Nanobody substitutions against Trichuris dynein light chain

The starting design is a nanobody that rests its three binding loops, CDR1, CDR2 and CDR3, on a helical face of dynein light chain from Trichuris. All structures and binding outcomes here are computed predictions, and none comes from an experiment.

Target sequence: MPQYANEHDVVALVFWVTNYKPTVELSEMDDEGQNLAIDLAIEALNKQMTERNVAAEIKRGFDNFYGGKWQCIVGREFSSHFDHEPNCFIYYFIGKYAILLWR

Starting nanobody: QLQLVESGGGLVQAGGSMRLSCAASGTIDGYVMGWHRQAPGKQRELVAKIWKTYIRYDDSVKGRFTISRDNTKNTVYLQMNSLKVEDTAVYYCAAIPISSSSNTYWGQGTQVTVSS

Predicted structure:
């Protein structure tokens, strides 16, 4: 039988989910890659890093796991145009942060 | 400073199975844990790596080898099935910080010899 602990616990759960809610806006990447990109971003954001350092950690994680020389932008608002390899592009959000990751 | 100790190597017949273990001196959270191997006269090469539930294998071992981890024991395993003579090598455990530029930690290696 499902039970909520109380009203405060439900609000706290929703707060945590909405603060780091991942939203994939556009992707040329399989589900495993998308999930890794999301998990790396959450790991980096939990370390209270600057946007530049978050981008560096996501890029390094992808370099270490998939190889190659990945590129990453983390910010709130930006425009971009670039070419990328097949299956090597994702544009996503973790909460308020917009993230571009490609190779 | 993280210390890694491999165990489980030895002599095995082709077609056989063997399980390697890598015990870490501390938490393996935050590291890409992996197995590498170096055959005589060759460069050290990646065999398998794992971070959280994300796993990658070298093409030569896919379907035969399985990497896994036990976070409660800070231990990583490599289950090797359908072993071939070309799998003969020293197998090294590695811990690579997932997102830091810090150095990779390596174990001392364990010999795996596959006889025909």
């Amino acid at each position: 039988m499902p039970q909520y602990a109380n009203e405060h616990d439900v609000v706290a759960l929703v707060f945590w989910v909405t603060n780091y809610k991942p939203t994939v806006e556009l992707s040329e990447m399989d589900d495993e890659g998308q999930n890794l990109a999301i998990d790396l971003a959450i790991e980096a954001l939990n370390k209270q890093m600057t946007e530049r350092n978050v981008a560096a950690e996501i890029k390094r994680g992808f370099d270490n796991f998939y190889g190659g020389k990945w590129q990453c932008i983390v910010g709130r608002e930006f425009s971009s145009h670039f070419d990328h390899e097949p299956n090597c592009f994702i544009y996503y959000f973790i909460g308020k942060y917009a993230i571009l990751l490609w190779r | 400073q993280l210390q890694l100790v491999e165990s489980g190597g030895g002599l095995v017949q082709a077609g056989g199975s063997m399980r390697l273990s890598c015990a870490a001196s501390g938490t393996i959270d935050g590291y890409v844990m992996g197995w590498h191997r170096q055959a005589p006269g060759k460069q050290r090469e990646l065999v398998a790596k794992i971070w959280k539930t994300y796993i990658r294998y070298d093409d030569s071992v896919k379907g035969r080898f399985t990497i896994s981890r036990d976070n409660t024991k800070n231990t990583v395993y490599l289950q090797m099935n359908s072993l071939k003579v070309e799998d003969t090598a020293v197998y090294y455990c590695a811990a690579i910080p997932i997102s830091s530029s810090s150095n990779t930690y390596w174990g001392q290696g364990t010999q795996v010899t596959v006889s025909s």

Numbering runs sequentially along each chain, not by an antibody scheme, and residues belong to the nanobody unless marked as the target's.

CDR2 supplies much of the interface. Lys49 hydrogen bonds to the backbone of target Asn64 and Phe65, while Trp51 lies across target Leu36, Asp39, Leu40 and Glu43. Lys52 forms a salt bridge with target Glu43, Tyr54 packs and hydrogen bonds around target Asn35, Leu36 and Asp39, and Arg56 leans on target Phe65 and Tyr66.

From CDR1, Val32 also meets target Phe65. In CDR3, Ile96 touches target Asn64, Ile98 sits against target Leu40 and Gly61, and Ser99 reaches target Lys47, Glu57 and Arg60. Each design is built on and compared with the best so far, called the incumbent.

Q: What does Y54M/R56Y do in CDR2?

A: It is expected to hurt badly. Tyr54 had hydrogen bonded to target Asp39 and the backbone of target Asn35 and Leu36, and Arg56 had rested on target Phe65 and Tyr66. Methionine lacks tyrosine's ring and hydroxyl, but the variant cannot be placed reliably, and neither substitution can be blamed alone.

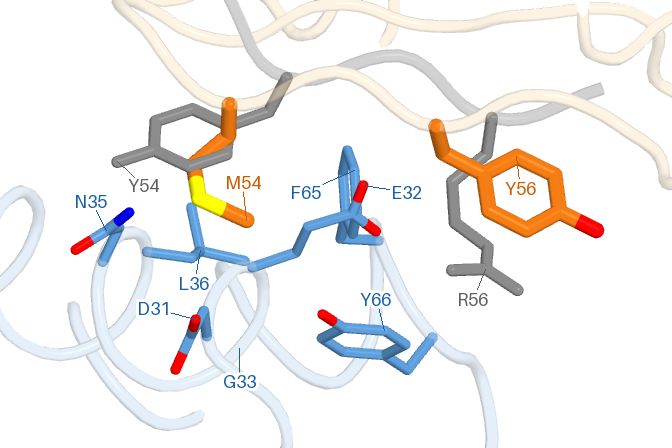
Y54M/R56Y near target Asn35, Leu36, Phe65 and Tyr66, with old side chains gray, new ones orange and target residues blue. These views use one predicted model apiece and draw its polar contacts as dashes; a bond that most other predictions lack is treated as absent in the text.

Q: How does Y54L fare on its own?

A: It is expected to hurt. Leucine lies against target Glu32, Leu36 and Phe65 but makes none of tyrosine's hydrogen bonds. Lys49 also loses its bond to target Asn64, and Arg56 leaves target Tyr66. Hydrophobic contact alone seems insufficient here.

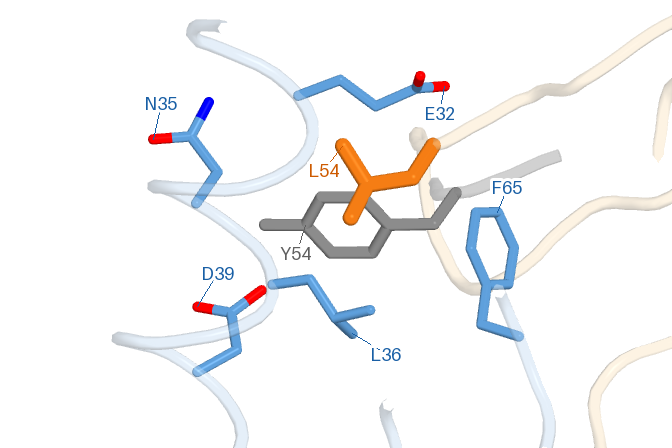
Y54L beside target Glu32, Asn35, Leu36, Asp39 and Phe65.

Q: What about I55V, next door in CDR2?

A: Little change is expected, so the start remains the incumbent. Isoleucine and valine both only graze target Glu32 and Phe65, which probably explains why trimming a carbon matters so little.

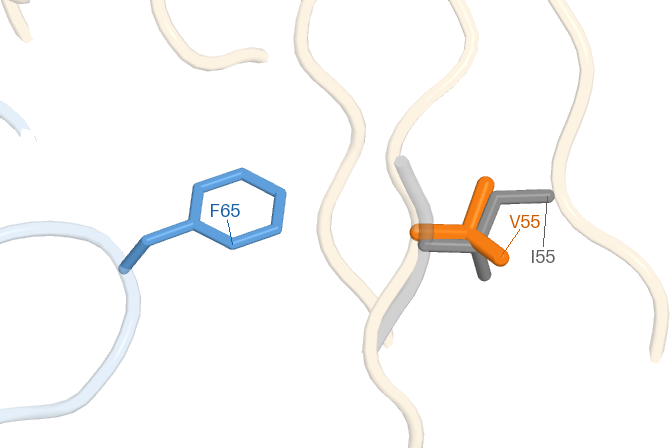
I55V near target Phe65.

Q: What comes of V32I in CDR1?

A: This substitution is expected to help, and the design becomes the incumbent. Valine rested on target Phe65, and isoleucine keeps that contact while also reaching target Asn64. The extra carbon plausibly fills spare room while preserving valine's branching close to the backbone.

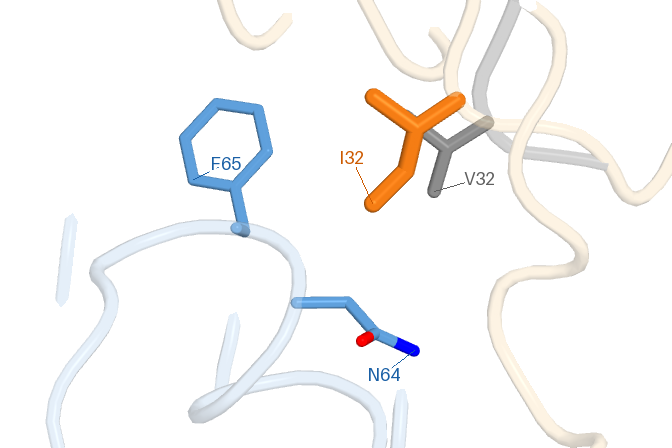
V32I beside target Asn64 and Phe65.

Q: With Ile32 in place, what does K49F do in CDR2?

A: It is expected to hurt severely. Lysine lay along target Phe65 and donated hydrogen bonds to the backbone of target Asn64 and Phe65. A phenyl ring cannot supply those bonds, a likely cause, though the variant has no dependable pose to inspect.

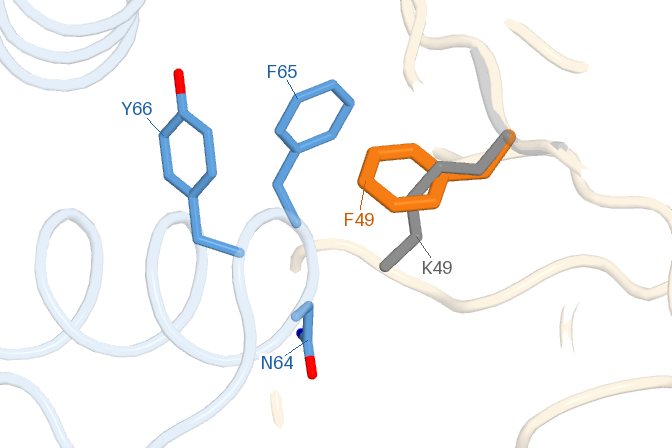
K49F laid onto the earlier design's pose, near target Asn64, Phe65 and Tyr66.

Q: And a small polar residue there, K49S?

A: This too is expected to hurt greatly. Serine still touches target Phe65 and bonds to its backbone, but the bond to target Asn64 is gone. Ile32 shifts from target Asn64 to Gly61, and Ser99 loses its bonds to target Lys47 and Glu57 as the CDR3 backbone gains others to target Arg60. Lysine's reach and charge may help position the whole interface.

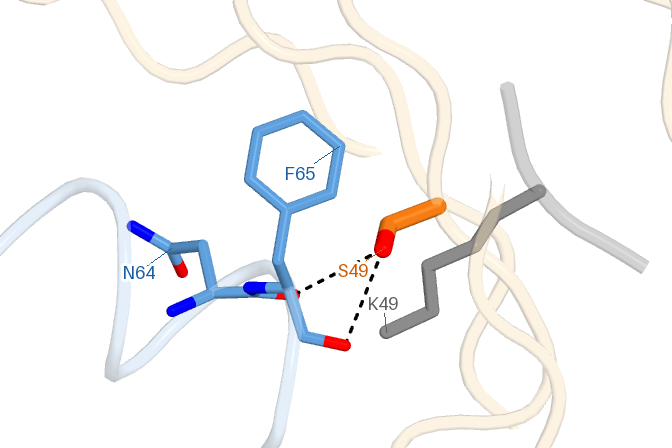
K49S beside target Asn64 and Phe65.

Q: What happens with I98W in CDR3?

A: It is expected to help and is carried forward. Isoleucine covered target Leu40 and Gly61, and tryptophan extends that patch to target Glu43, Ala44 and Glu57. The backbones of Trp98 and Ser100 also bond to target Asn64. These gains appear to outweigh the hydrogen bonds lost from Tyr54 to target Leu36 and from Ser99 to target Lys47 and Arg60.

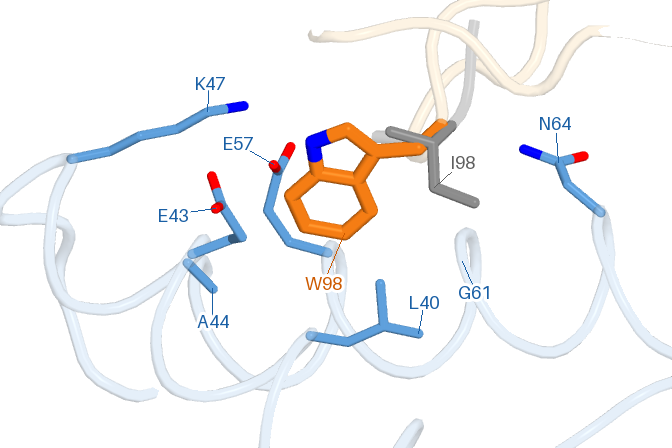
I98W among target Leu40, Glu43, Ala44, Glu57, Gly61 and Asn64.

Q: How does W51Y/P97L, spanning CDR2 and CDR3, compare?

A: The pair is expected to help, and both substitutions join the incumbent. Tyr51 keeps tryptophan's contacts with target Leu36, Leu40 and Phe65, and trades packing against target Asp39 and Glu43 for a hydrogen bond to that glutamate. Leu97, like proline, only brushes target Asn64, although Ile96 now settles against that residue. The new bond or a freer CDR3 backbone could be responsible, and this design cannot separate them.

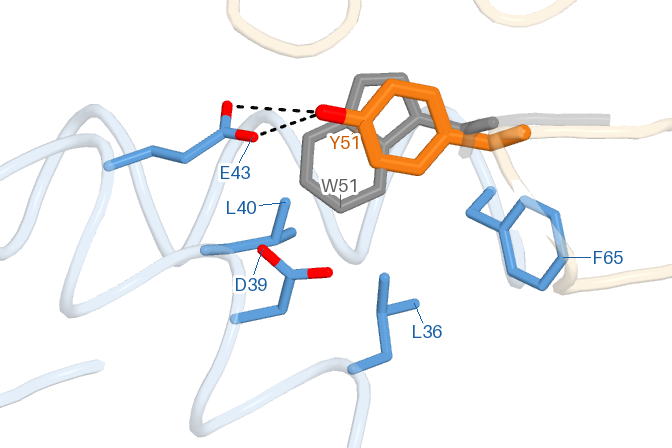
W51Y beside target Leu36, Asp39, Leu40, Glu43 and Phe65.

Q: What is the effect of Y54E/S100T?

A: Together they are expected to hurt badly. Tyr54 had bonded to target Asp39 and the backbone of target Asn35, and Ser100's backbone to target Asn64. No trustworthy pose emerges for the variant. Glutamate would remove the ring and bring a negative charge near target Glu32 and Asp39, which could repel it, but threonine may contribute too.

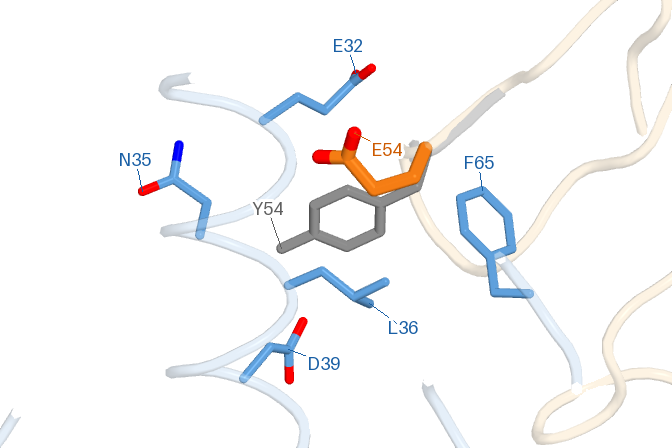
Y54E laid onto the earlier design's pose, near target Glu32, Asn35, Leu36 and Asp39.

Q: Where does Y51M/S100Q stand?

A: It is expected to hurt by a wide margin. Methionine retains contact with target Leu36, Leu40 and Phe65 but drops the hydrogen bond to target Glu43. Gln100 keeps the backbone bond to target Asn64, while Trp98 and Ser99 stop packing against target Glu57. Either substitution could account for the loss.

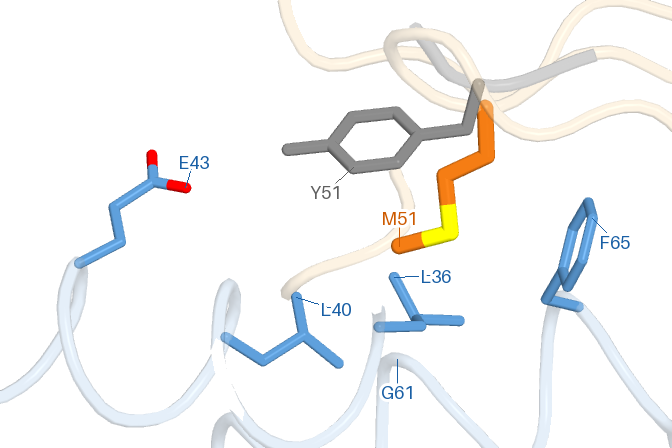
Y51M beside target Leu36, Leu40, Glu43 and Phe65.

Q: What does K52R do in CDR2?

A: It is expected to make little difference, and Lys52 stays. Lysine forms salt bridges with target Asp39 and Glu43, whereas arginine pairs only with the aspartate. A positive charge near this acidic patch may matter more than the exact pairing.

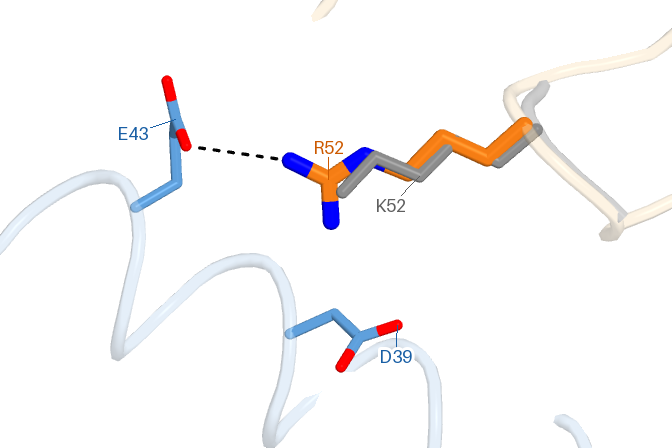
K52R facing target Asp39 and Glu43.

Q: What if the side chain's branch moves, as in I32L?

A: The change is expected to hurt. Leucine touches target Asn64 and Phe65 just as isoleucine does, so its own contacts do not explain the result. Its shape may disturb CDR3, since Ile96 leaves target Asn64 and Trp98 shifts from target Glu43 and Glu57 toward target Arg60 and Asn64.

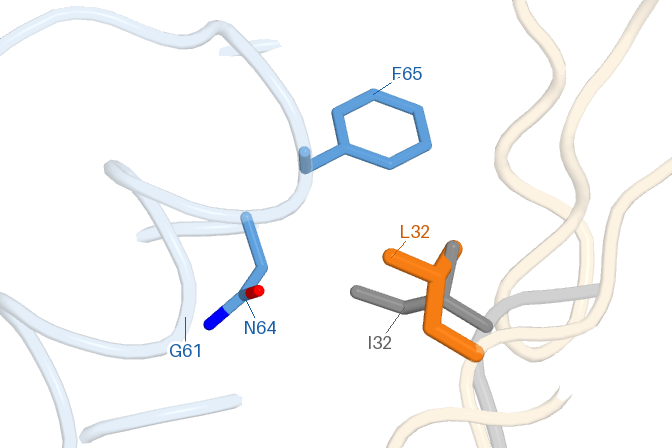
I32L near target Gly61, Asn64 and Phe65.

Q: How does Y51W/S100R fare?

A: This design is expected to hurt. Tryptophan again lies against target Asp39 and Glu43 but lacks tyrosine's hydrogen bond to the latter. Arg100 keeps the backbone bond to target Asn64, and CDR3 even gains bonds to target Lys47, Gly61 and Asn64. The outcome fits a preference for Tyr51, although the arginine could also carry a cost.

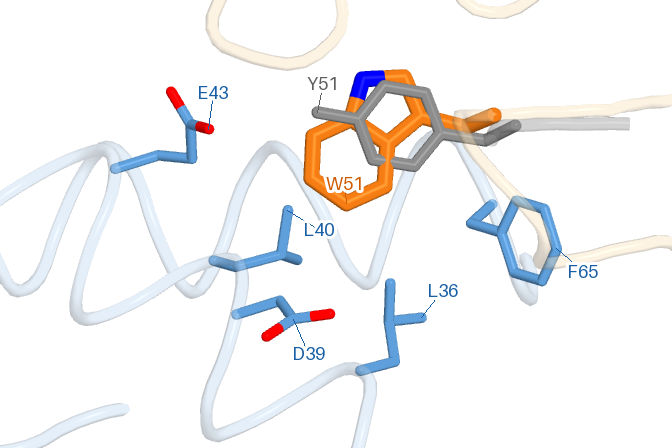
Y51W beside target Leu36, Asp39, Leu40, Glu43 and Phe65.

Q: What follows from S99L in CDR3?

A: It is expected to hurt considerably. Leucine still touches target Glu57 and gains a backbone bond to target Arg60, but serine's hydrogen bond to that glutamate disappears, and Trp98 stops packing against target Glu43. Replacing a hydroxyl with hydrocarbon beside a carboxylate probably leaves the charge poorly satisfied.

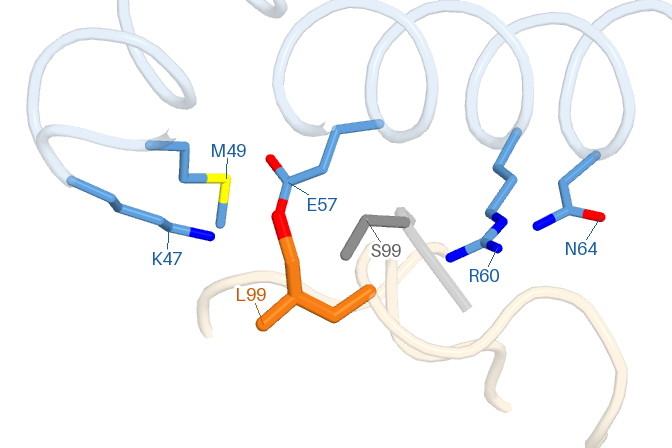
S99L near target Lys47, Glu57 and Arg60.

Q: And S100F, one position along?

A: Phenylalanine is expected to hurt sharply. Serine's backbone bonded to target Asn64, whereas the new residue merely skims target Glu57 and Arg60. Trp98 gains contacts with those two but loses its packing against target Leu40 and Glu43 and its bond to target Asn64. The bulky ring seems to unseat the loop.

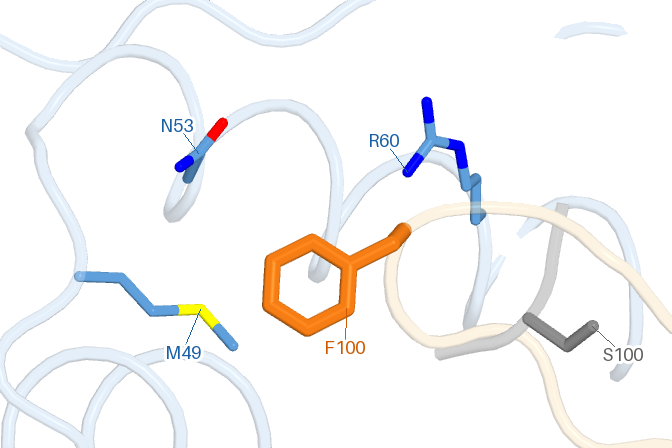
S100F near target Met49, Asn53 and Arg60, with the old binder laid onto the new pose.

Q: What does the combination I32L/K52R do?

A: It is expected to hurt. Both positions keep their partners, target Asn64 and Phe65 for Leu32 and target Asp39 and Glu43 for Arg52. Yet Ile96 again leaves target Asn64, and Trp98 loses its bond there and its packing against target Glu43. The single substitutions point to leucine as the likelier cause.

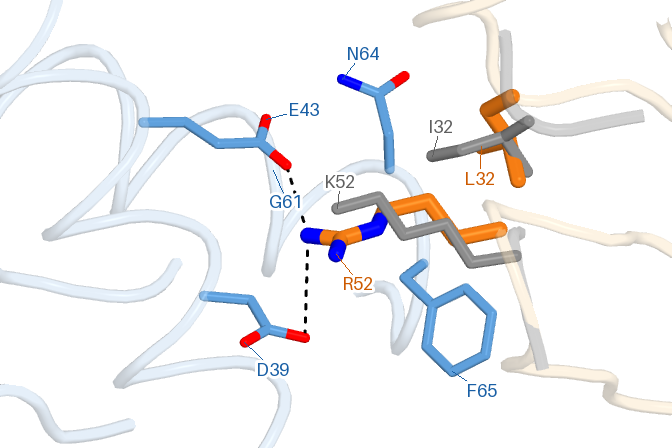
I32L/K52R with target Asp39, Glu43, Asn64 and Phe65.

Q: What is predicted for Y51R?

A: Arginine is expected to hurt a great deal. It forms a salt bridge with target Glu43 but gives up tyrosine's packing against target Leu36, Leu40 and Phe65, and Trp98 no longer rests on target Glu43 or Glu57. Charge pairing apparently cannot replace coverage of this hydrophobic patch.

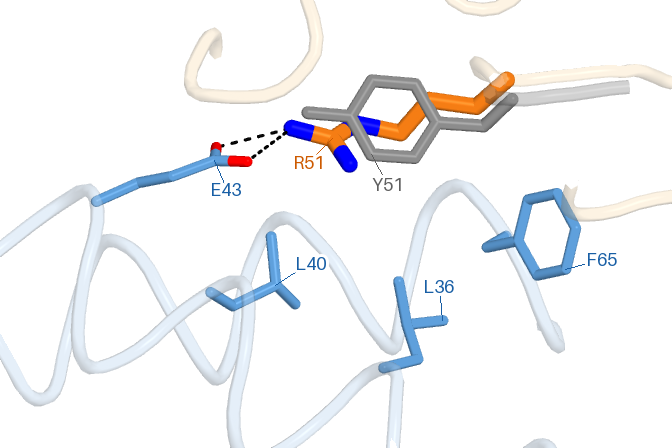
Y51R beside target Leu36, Leu40, Glu43 and Phe65.

Q: How does K49R/I50R in CDR2 compare?

A: The expected effect is about neutral, and the incumbent stands. Arg49 reproduces lysine's bonds to the backbone of target Asn64 and Phe65, while position 50 hardly meets target Phe65 before or after. Arg56 gains a bond to the backbone of target Tyr66. This suggests that either long, positive donor can serve at position 49.

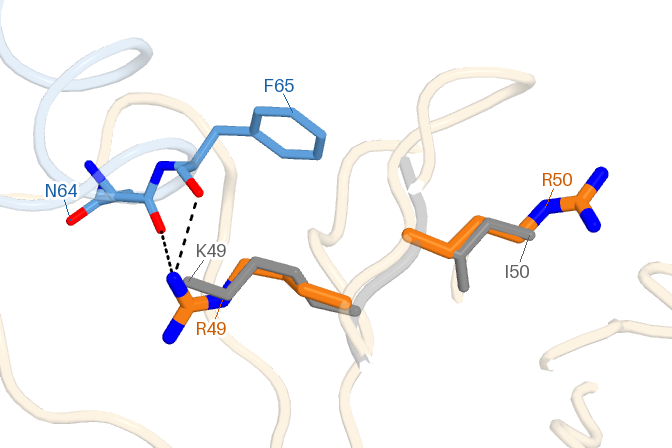
K49R/I50R near target Asn64 and Phe65.

Q: What comes of Y51H/I96K?

A: The pair is expected to hurt heavily. Histidine keeps only the contact with target Phe65, losing target Leu36 and Leu40 and the bond to target Glu43. Lys96 touches target Asn64 as isoleucine did. The smaller ring is a plausible cause, but the added charge in CDR3 cannot be ruled out.

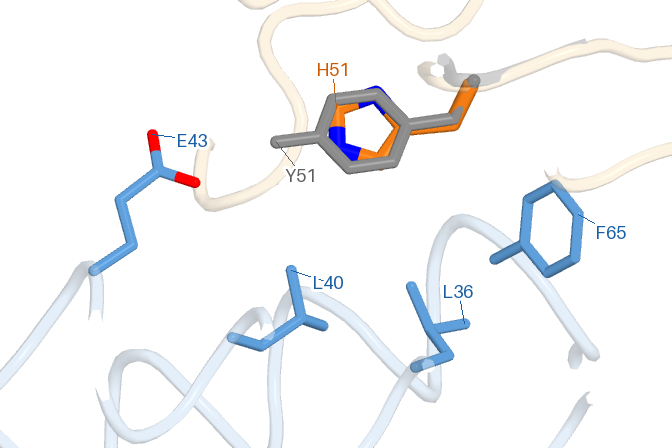
Y51H beside target Leu36, Leu40, Glu43 and Phe65.

Q: Which design is best overall?

A: The design carrying V32I/W51Y/P97L/I98W is predicted to bind far better than the start, and its interface is modelled with confidence.

Its sequence: QLQLVESGGGLVQAGGSMRLSCAASGTIDGYIMGWHRQAPGKQRELVAKIYKTYIRYDDSVKGRFTISRDNTKNTVYLQMNSLKVEDTAVYYCAAILWSSSSNTYWGQGTQVTVSS

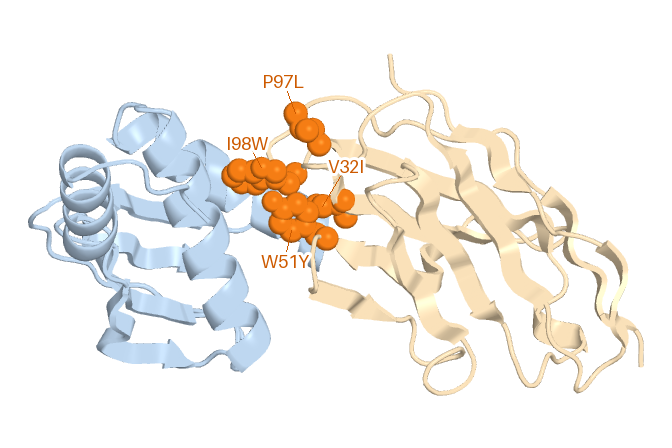
The whole final complex, with the target pale blue, the nanobody pale orange and side chains that differ from the start as orange spheres.

Q: What does this target want from a binder?

A: The predictions favor aromatic side chains that cover target Leu36, Leu40 and Phe65 while hydrogen bonding to the neighboring acids. Tyr54 bonds to target Asp39, and Tyr51 and Trp98 to target Glu43. Around them, the preferences are a long, positive donor at 49 for the backbone of target Asn64 and Phe65, isoleucine over valine or leucine at 32, and small, polar serines at 99 and 100. Either lysine or arginine suits the acidic patch opposite 52. Arg56 and Ile96 add packing, though neither is varied alone.

The predictions argue against giving up either tyrosine, placing a short or aromatic residue at 49, or putting bulky hydrophobic groups at 99 or 100. They also caution against judging a substitution by its own contacts, since unfavorable designs often shift Trp98 even when the altered residue keeps its partners.